# Editing a minibinder against holo-[acyl-carrier-protein] synthase

The target is holo-[acyl-carrier-protein] synthase from Buchnera aphidicola subsp. Baizongia pistaciae.

Target sequence: MSILGVGIDILSILRIKRIIKNKLGTKFSQKILSNYELNILPNCKQNYTKFLANRFSVKEAASKALGTGIRNGLKFSDLELHHDKNGKPYLKFLKQAKKMLQAMNTKSTHVSLSDEKLYVCAIVIFED

Starting binder: NLPSVEEAEAMVDGDITDEEVDALIDKLIARLEKVHEEDDGSEDKKEEMDRLLDLLPILLRKNN

Predicted complex (target, then binder):
Amino acid sequence: MSILGVGIDILSILRIKRIIKNKLGTKFSQKILSNYELNILPNCKQNYTKFLANRFSVKEAASKALGTGIRNGLKFSDLELHHDKNGKPYLKFLKQAKKMLQAMNTKSTHVSLSDEKLYVCAIVIFED
Amino acid sequence: NLPSVEEAEAMVDGDITDEEVDALIDKLIARLEKVHEEDDGSEDKKEEMDRLLDLLPILLRKNN
């Protein structure tokens, strides 16, 4: 058993707030979120800000663990944040992200998220 | 004037300051708002909006 990749990301929530105004928030969400994530988007603006911040940060962390960043064919919408019945976060890997995960021979993925008033932090680890 | 995607990626990877990134985000938001207000449904406006939206994630990742 070995670690195939590790990614960590910390994100300013204030920067997300500046983007989500009016219809810019909707268009930004459509660039960042999968169809599933768009369907579960919260109604109130404060919950919406944290929803986006957590998903942006965990997807950045995942892309760092993959070794590429969100560049060169990998899209934010190829990654999908889910929670199990106990509220534990995990990622689903779609399309290009799935191909990259398989090419690394990843057998286990691990996700953790934490946030405070001003920041979100995400970590993603891939194991064989 | 806003950078291209390639220029923005180089800037974020380089010596750009938090203040400069925040200024670019403000310029980008203002430009996006203007393009949104001018949106006539044409392909030119849709392409400009998509290009500008691609800059946001790049600028957001500064200071990771």
């Amino acid at each position: 058993m070995s670690i195939l990749g590790v990614g960590i990301d910390i994100l300013s929530i204030l920067r997300i707030k500046r983007i989500i105004k009016n219809k810019l928030g909707t268009k930004f969400s459509q660039k960042i979120l999968s169809n599933y994530e768009l369907n579960i988007l919260p109604n109130c603006k404060q919950n919406y800000t944290k929803f986006l911040a957590n998903r942006f940060s965990v997807k950045e962390a995942a892309s760092k663990a993959l070794g590429t960043g969100i560049r060169n064919g990998l899209k934010f919408s190829d990654l999908e944040l889910h929670h199990d019945k106990n509220g534990k976060p995990y990622l689903k890997f779609l399309k290009q992200a799935k191909k990259m995960l398989q090419a690394m021979n990843t057998k286990s993925t691990h996700v953790s998220l934490s946030d405070e008033k001003l920041y979100v932090c995400a970590i993603v680890i891939f194991e064989d | 004037n806003l950078p291209s995607v390639e220029e923005a990626e180089a800037m974020v990877d380089g010596d750009i300051t938090d203040e400069e990134v925040d200024a670019l985000i403000d310029k980008l938001i203002a430009r996006l708002e203007k393009v949104h207000e001018e949106d006539d449904g044409s392909e030119d406006k849709k392409e400009e909006m998509d290009r500008l939206l691609d800059l946001l994630p790049i600028l957001l990742r500064k200071n990771n």

All structures and effects on binding described here come from computational prediction, not laboratory measurement.

## Step 1: D13N, I29V and R51K

Would ordering D13N, I29V and R51K give me a better binder than the starting design? No, the prediction is an equivalent binder.

Binder D13 loses its salt bridge to target R71, and the shorter V29 only grazes target R18 and I19, where I29 packs. Position 51 has no lasting contact either way. New contacts elsewhere, including a salt bridge from binder R61 to target E60, may compensate. The start remains the incumbent, the best design so far and the basis for the next step.

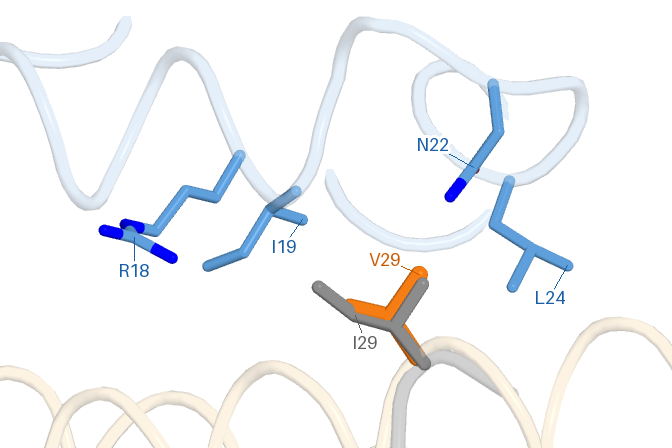
I29V beside target R18, I19, N22 and L24, with the old side chain gray, the new one orange and target residues blue. Here and below, any dashes link polar atoms that lie close in one sampled model; a bond that most other predictions lack is treated as absent in the text.

## Step 2: L53K

If the binder carried L53K, would its binding get stronger? No, it is predicted to weaken sharply.

Binder L53 rests against target K27 and K31. Lysine would put a positive charge between those positive side chains, which may be why the variant cannot be placed reliably on the target. Leucine stays.

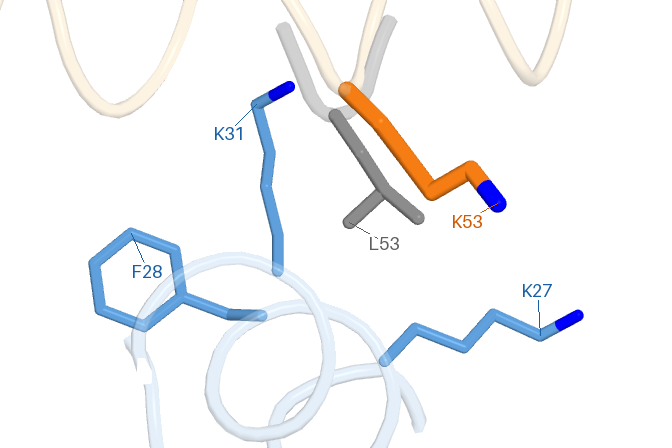
L53K with target K27, F28 and K31.

## Step 3: D50W

Does D50W leave the target bound more firmly than the incumbent does? No, less firmly, according to the prediction.

Binder D50 forms a salt bridge with target K31. With tryptophan, the binding arrangement becomes uncertain. Trading a complementary charge for a bulky ring is the likely cost, and the edit is dropped.

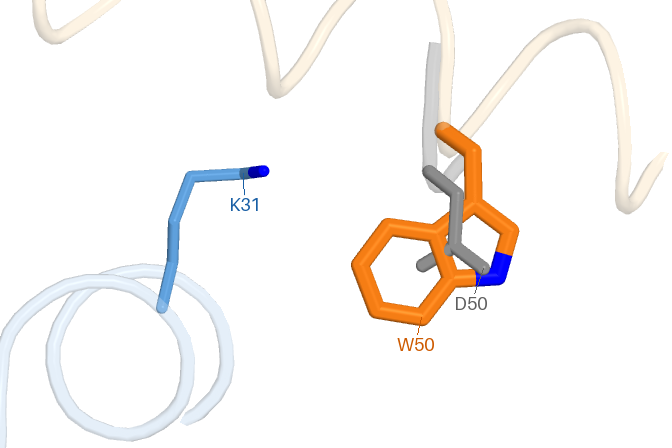
D50W with target K31.

## Step 4: M49W, P57W and L60V

How do M49W, P57W and L60V alter the way the binder recognises the target? Predicted recognition worsens.

In the incumbent, M49 lies against target K27, P57 meets target F28, F56 and F76, and L60 sits among target R15, I16, I19, F28 and F56. The variant gives no trustworthy complex. The tryptophans may crowd the interface, but no single edit can be blamed, and none is kept.

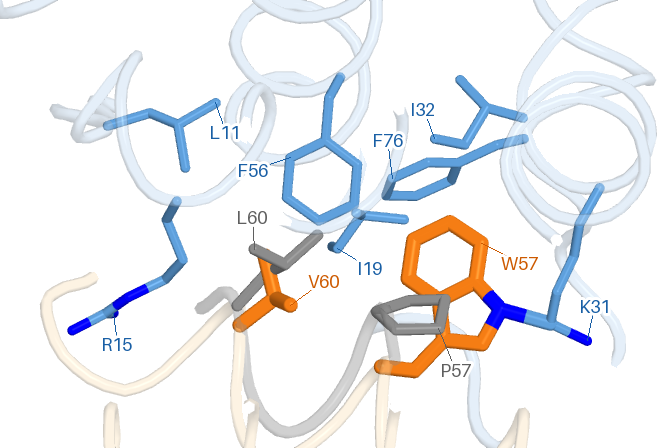
P57W and L60V with target L11, R15, I19, K31, I32, F56 and F76.

## Step 5: L60F

Would ordering L60F give me a better binder than I have now? No, a worse one is predicted.

Binder L60 occupies a largely hydrophobic patch that includes target I16, I19, F28 and F56. Phenylalanine is also hydrophobic, but its larger, rigid ring may not fit. The binder's placement becomes doubtful, and the incumbent stands.

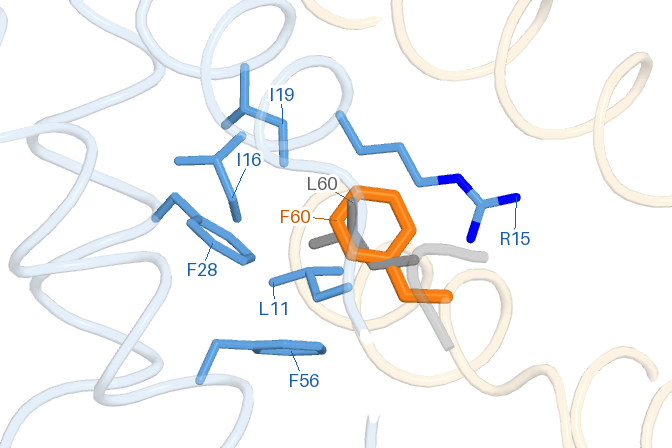
L60F with target L11, R15, I16, I19, F28 and F56.

## Step 6: E33Q

If the binder carried E33Q, would it bind more strongly? No, computed binding weakens instead.

Binder E33 leans on target L24, while the glutamine variant has no dependable docking arrangement. The edit removes a charge with little change in shape, yet E33 has no salt bridge to the target, so the contacts do not explain the loss. Glutamate stays.

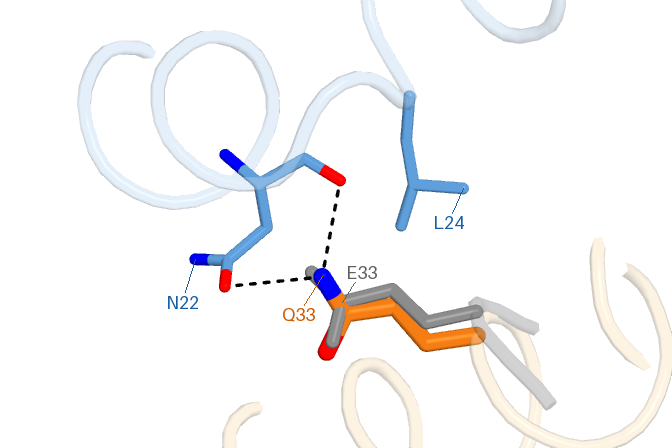
E33Q with target N22 and L24.

## Step 7: V21W, D50F and N64Y

I'm curious: do V21W, D50F and N64Y leave the target more firmly bound? No, far less firmly in the prediction.

Beforehand, binder V21 brushes target R15, D50 pairs with target K31, and N64 hydrogen-bonds to target D9. Afterwards, the complex is too uncertain to read. D50F echoes the aromatic swap of step 3, though its share of the loss cannot be separated out. All are discarded.

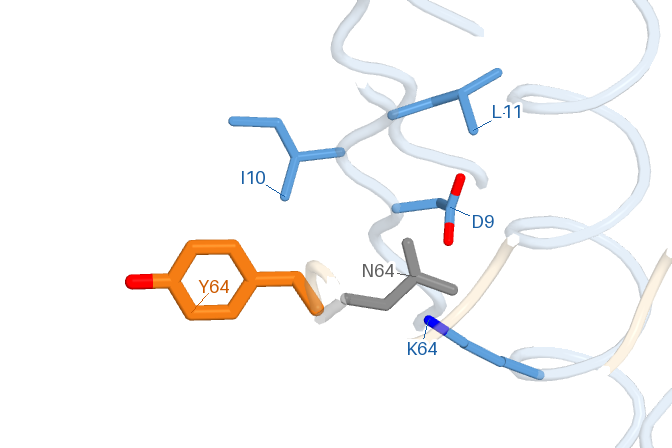
N64Y with target D9, I10, L11 and K64.

## Step 8: L60A

How does L60A alter recognition of the target? Predicted recognition is essentially unchanged.

Of leucine's broad set of contacts, alanine keeps only target F56, and binder M49 also loses its contact with target K27. The contacts do not explain why this costs so little. Together with step 5, it suggests that position 60 tolerates shrinking better than growing. The incumbent keeps L60.

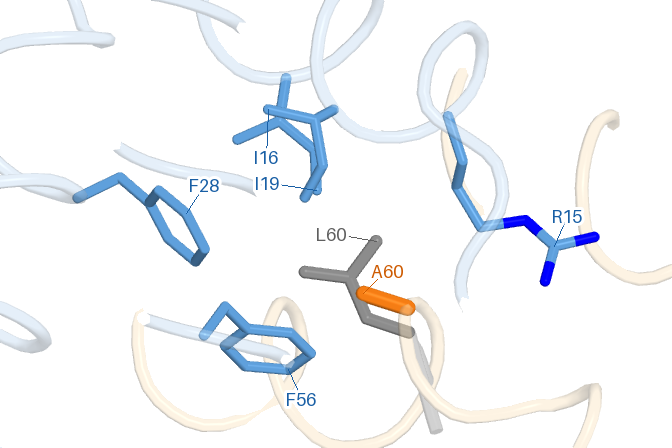
L60A with target R15, I16, I19, F28 and F56.

## Step 9: P57A

Would ordering P57A give me a better binder? Yes, a better one is predicted.

Binder P57 sits in the third helix against target F28, F56 and F76. Alanine keeps F56 and F76, while binder L53 picks up target F28 and binder M49 leaves target K27. Proline lacks the backbone hydrogen that helical hydrogen bonding needs, so alanine may give a more regular helix while staying small. This variant becomes the incumbent.

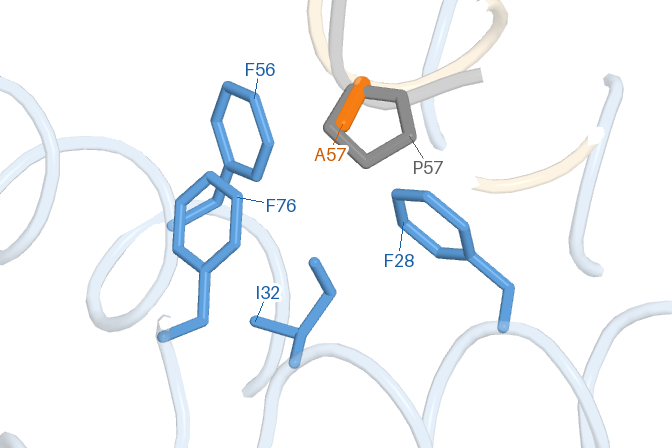
P57A with target F28, I32, F56 and F76.

## Step 10: D50N, L59V and K62R

If the binder carried D50N, L59V and K62R, would binding get stronger? No, it is expected to stay about the same.

Binder N50 replaces the salt bridge to target K31 with a hydrogen bond, suggesting that a neutral polar partner can serve here. Positions 59 and 62 lose only glancing contacts around target R15, and binder M49 regains target K27. These edits are not carried forward.

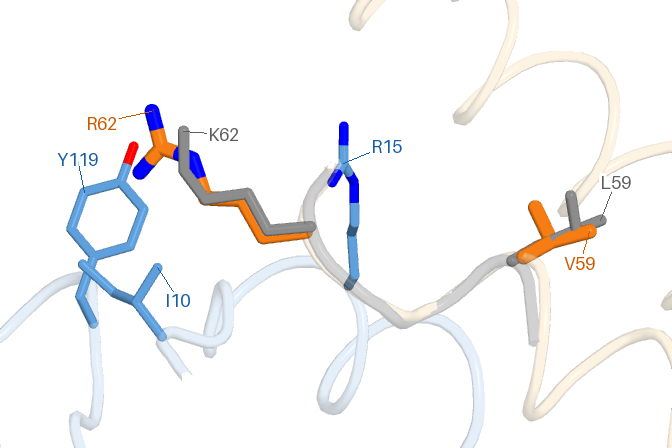
K62R and L59V with target I10, R15 and Y119.

## Step 11: L32M

Does L32M hold the target more firmly than the incumbent does? No, about as firmly, by the prediction.

Leucine and methionine both reach from the binder's second helix to target L24. One medium-sized hydrophobic side chain seems to do the job of the other, and the incumbent is unchanged.

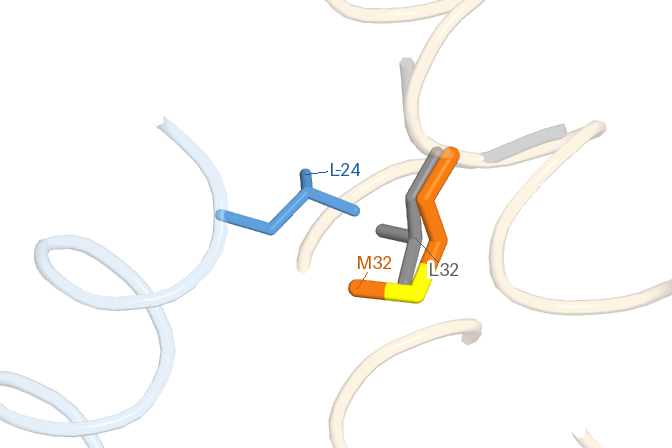
L32M with target L24.

## Step 12: D50Y

How does D50Y change the way the binder recognises the target? Modelled recognition worsens.

The salt bridge to target K31 disappears, and tyrosine makes no consistent contact in its place. With tryptophan also unfavorable and asparagine tolerated alongside other edits, binder position 50 appears to prefer a short polar group that can engage the lysine. Aspartate stays.

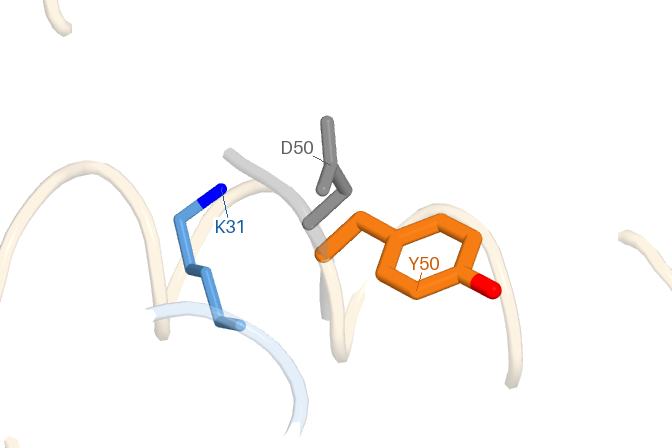
D50Y with target K31.

## Step 13: D22R

Would ordering D22R improve on the binder I have now? No, the prediction is a much worse binder.

Binder D22, in the second helix, forms salt bridges with target R15 and R18. Reversing its charge probably turns attraction into repulsion, and no convincing bound arrangement emerges. The edit is rejected.

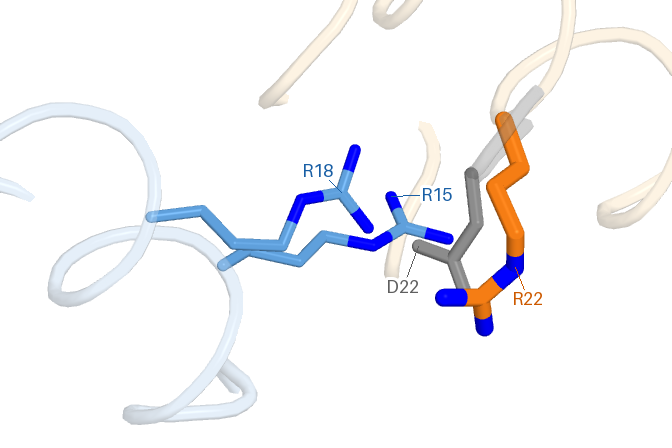
D22R with target R15 and R18.

## Step 14: D26E, I29L and L32M

If the binder carried D26E, I29L and L32M, would its binding get stronger? Yes, it is predicted to get much stronger.

The longer E26 keeps the salt bridge to target R18 and now also packs against it. L29 retains target R18 and I19 and adds N22, while M32 stays on target L24. Nearby, binder D18 gains a backbone hydrogen bond to target R15, and binder E33 hydrogen-bonds to target N22 and rests on K23. Binder D22 lets go of target R18.

Since L32M alone makes little difference, the gain plausibly involves a closer fit at position 26, 29 or both, though the edits may cooperate. All three enter the incumbent.

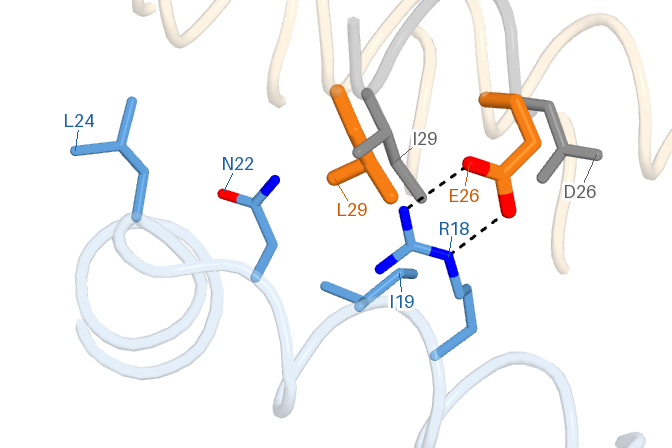
I29L and D26E with target R18, I19, N22 and L24.

## Step 15: L28T

I wonder, does L28T leave the target bound more firmly? Yes, more firmly in the prediction.

Neither leucine nor threonine at this position in the binder's second helix makes a persistent contact with the target, so the contacts offer no explanation. An indirect effect on how the helices settle is possible. The edit is kept.

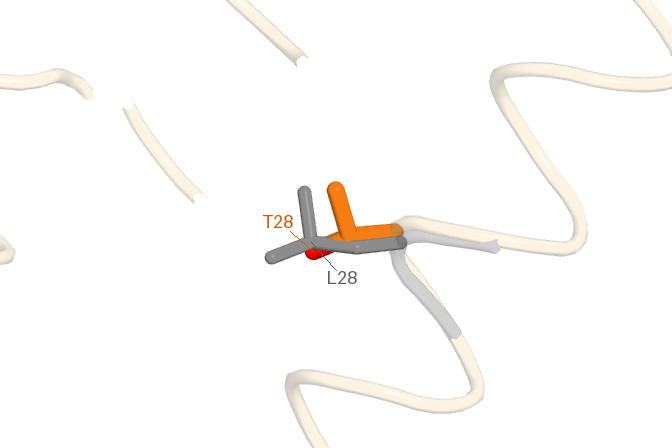
L28T, with no target residue near enough to be drawn.

## Step 16: A57F

How does A57F alter recognition of the target? Predicted recognition worsens greatly.

Phenylalanine keeps alanine's contacts with target F56 and F76 and adds target F28 and I32. Binder D22 regains its salt bridge to target R18, but binder D50 loses its own to target K31. The ring may wedge the third helix out of position, so touching more of the target need not mean fitting it better. Alanine stays.

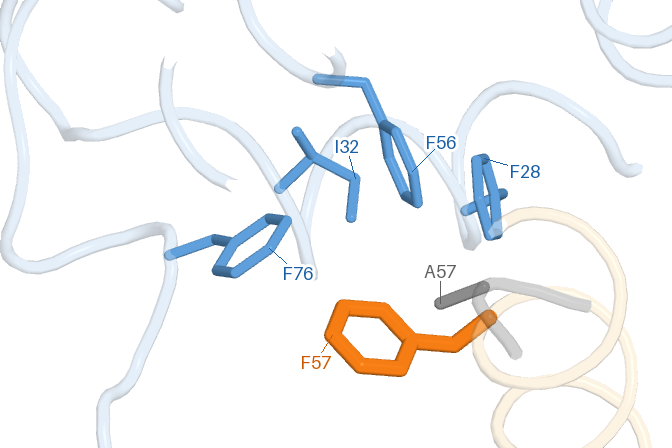
A57F with target F28, I32, F56 and F76.

## The design with D26E, L28T, I29L, L32M and P57A

The best design overall is the incumbent from step 15. It has a confidently modelled interface and is predicted to bind far better than the start.

Final binder: NLPSVEEAEAMVDGDITDEEVDALIEKTLARMEKVHEEDDGSEDKKEEMDRLLDLLAILLRKNN

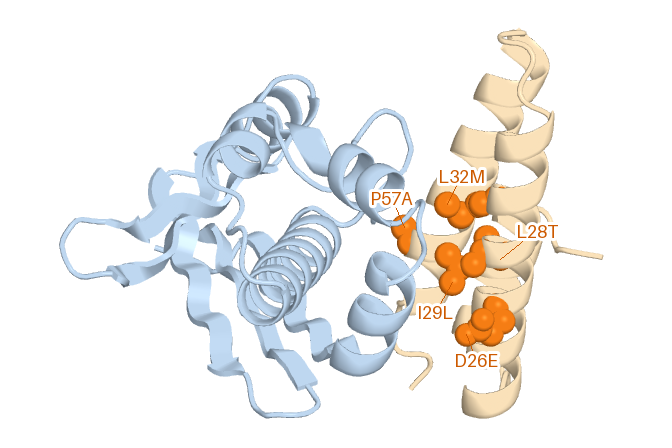
The whole final complex, with the target pale blue, the binder pale orange and side chains that differ from the start as orange spheres.

## What this target wants from a binder

The predictions favor acidic side chains facing the target's positive charges. Binder D18 and D22 pair with target R15, E26 with target R18, D50 and D54 with target K31, and E9 with target R71. Asparagine appears acceptable at position 50, whereas position 33 does better with glutamate than glutamine.

They also favor medium-sized hydrophobic side chains along the second and third helices: L29 on target R18, I19 and N22, M32 on target L24, and L53, L56 and L60 around target F28. Against target F56 and F76, position 57 does best with a small, helix-friendly alanine. Away from the contacts, threonine is preferred to leucine at binder position 28.

The things to avoid, by these predictions, are positive charge at binder positions 22 and 53 and aromatic rings at 50, 57 and 60, even where the target surface is itself aromatic.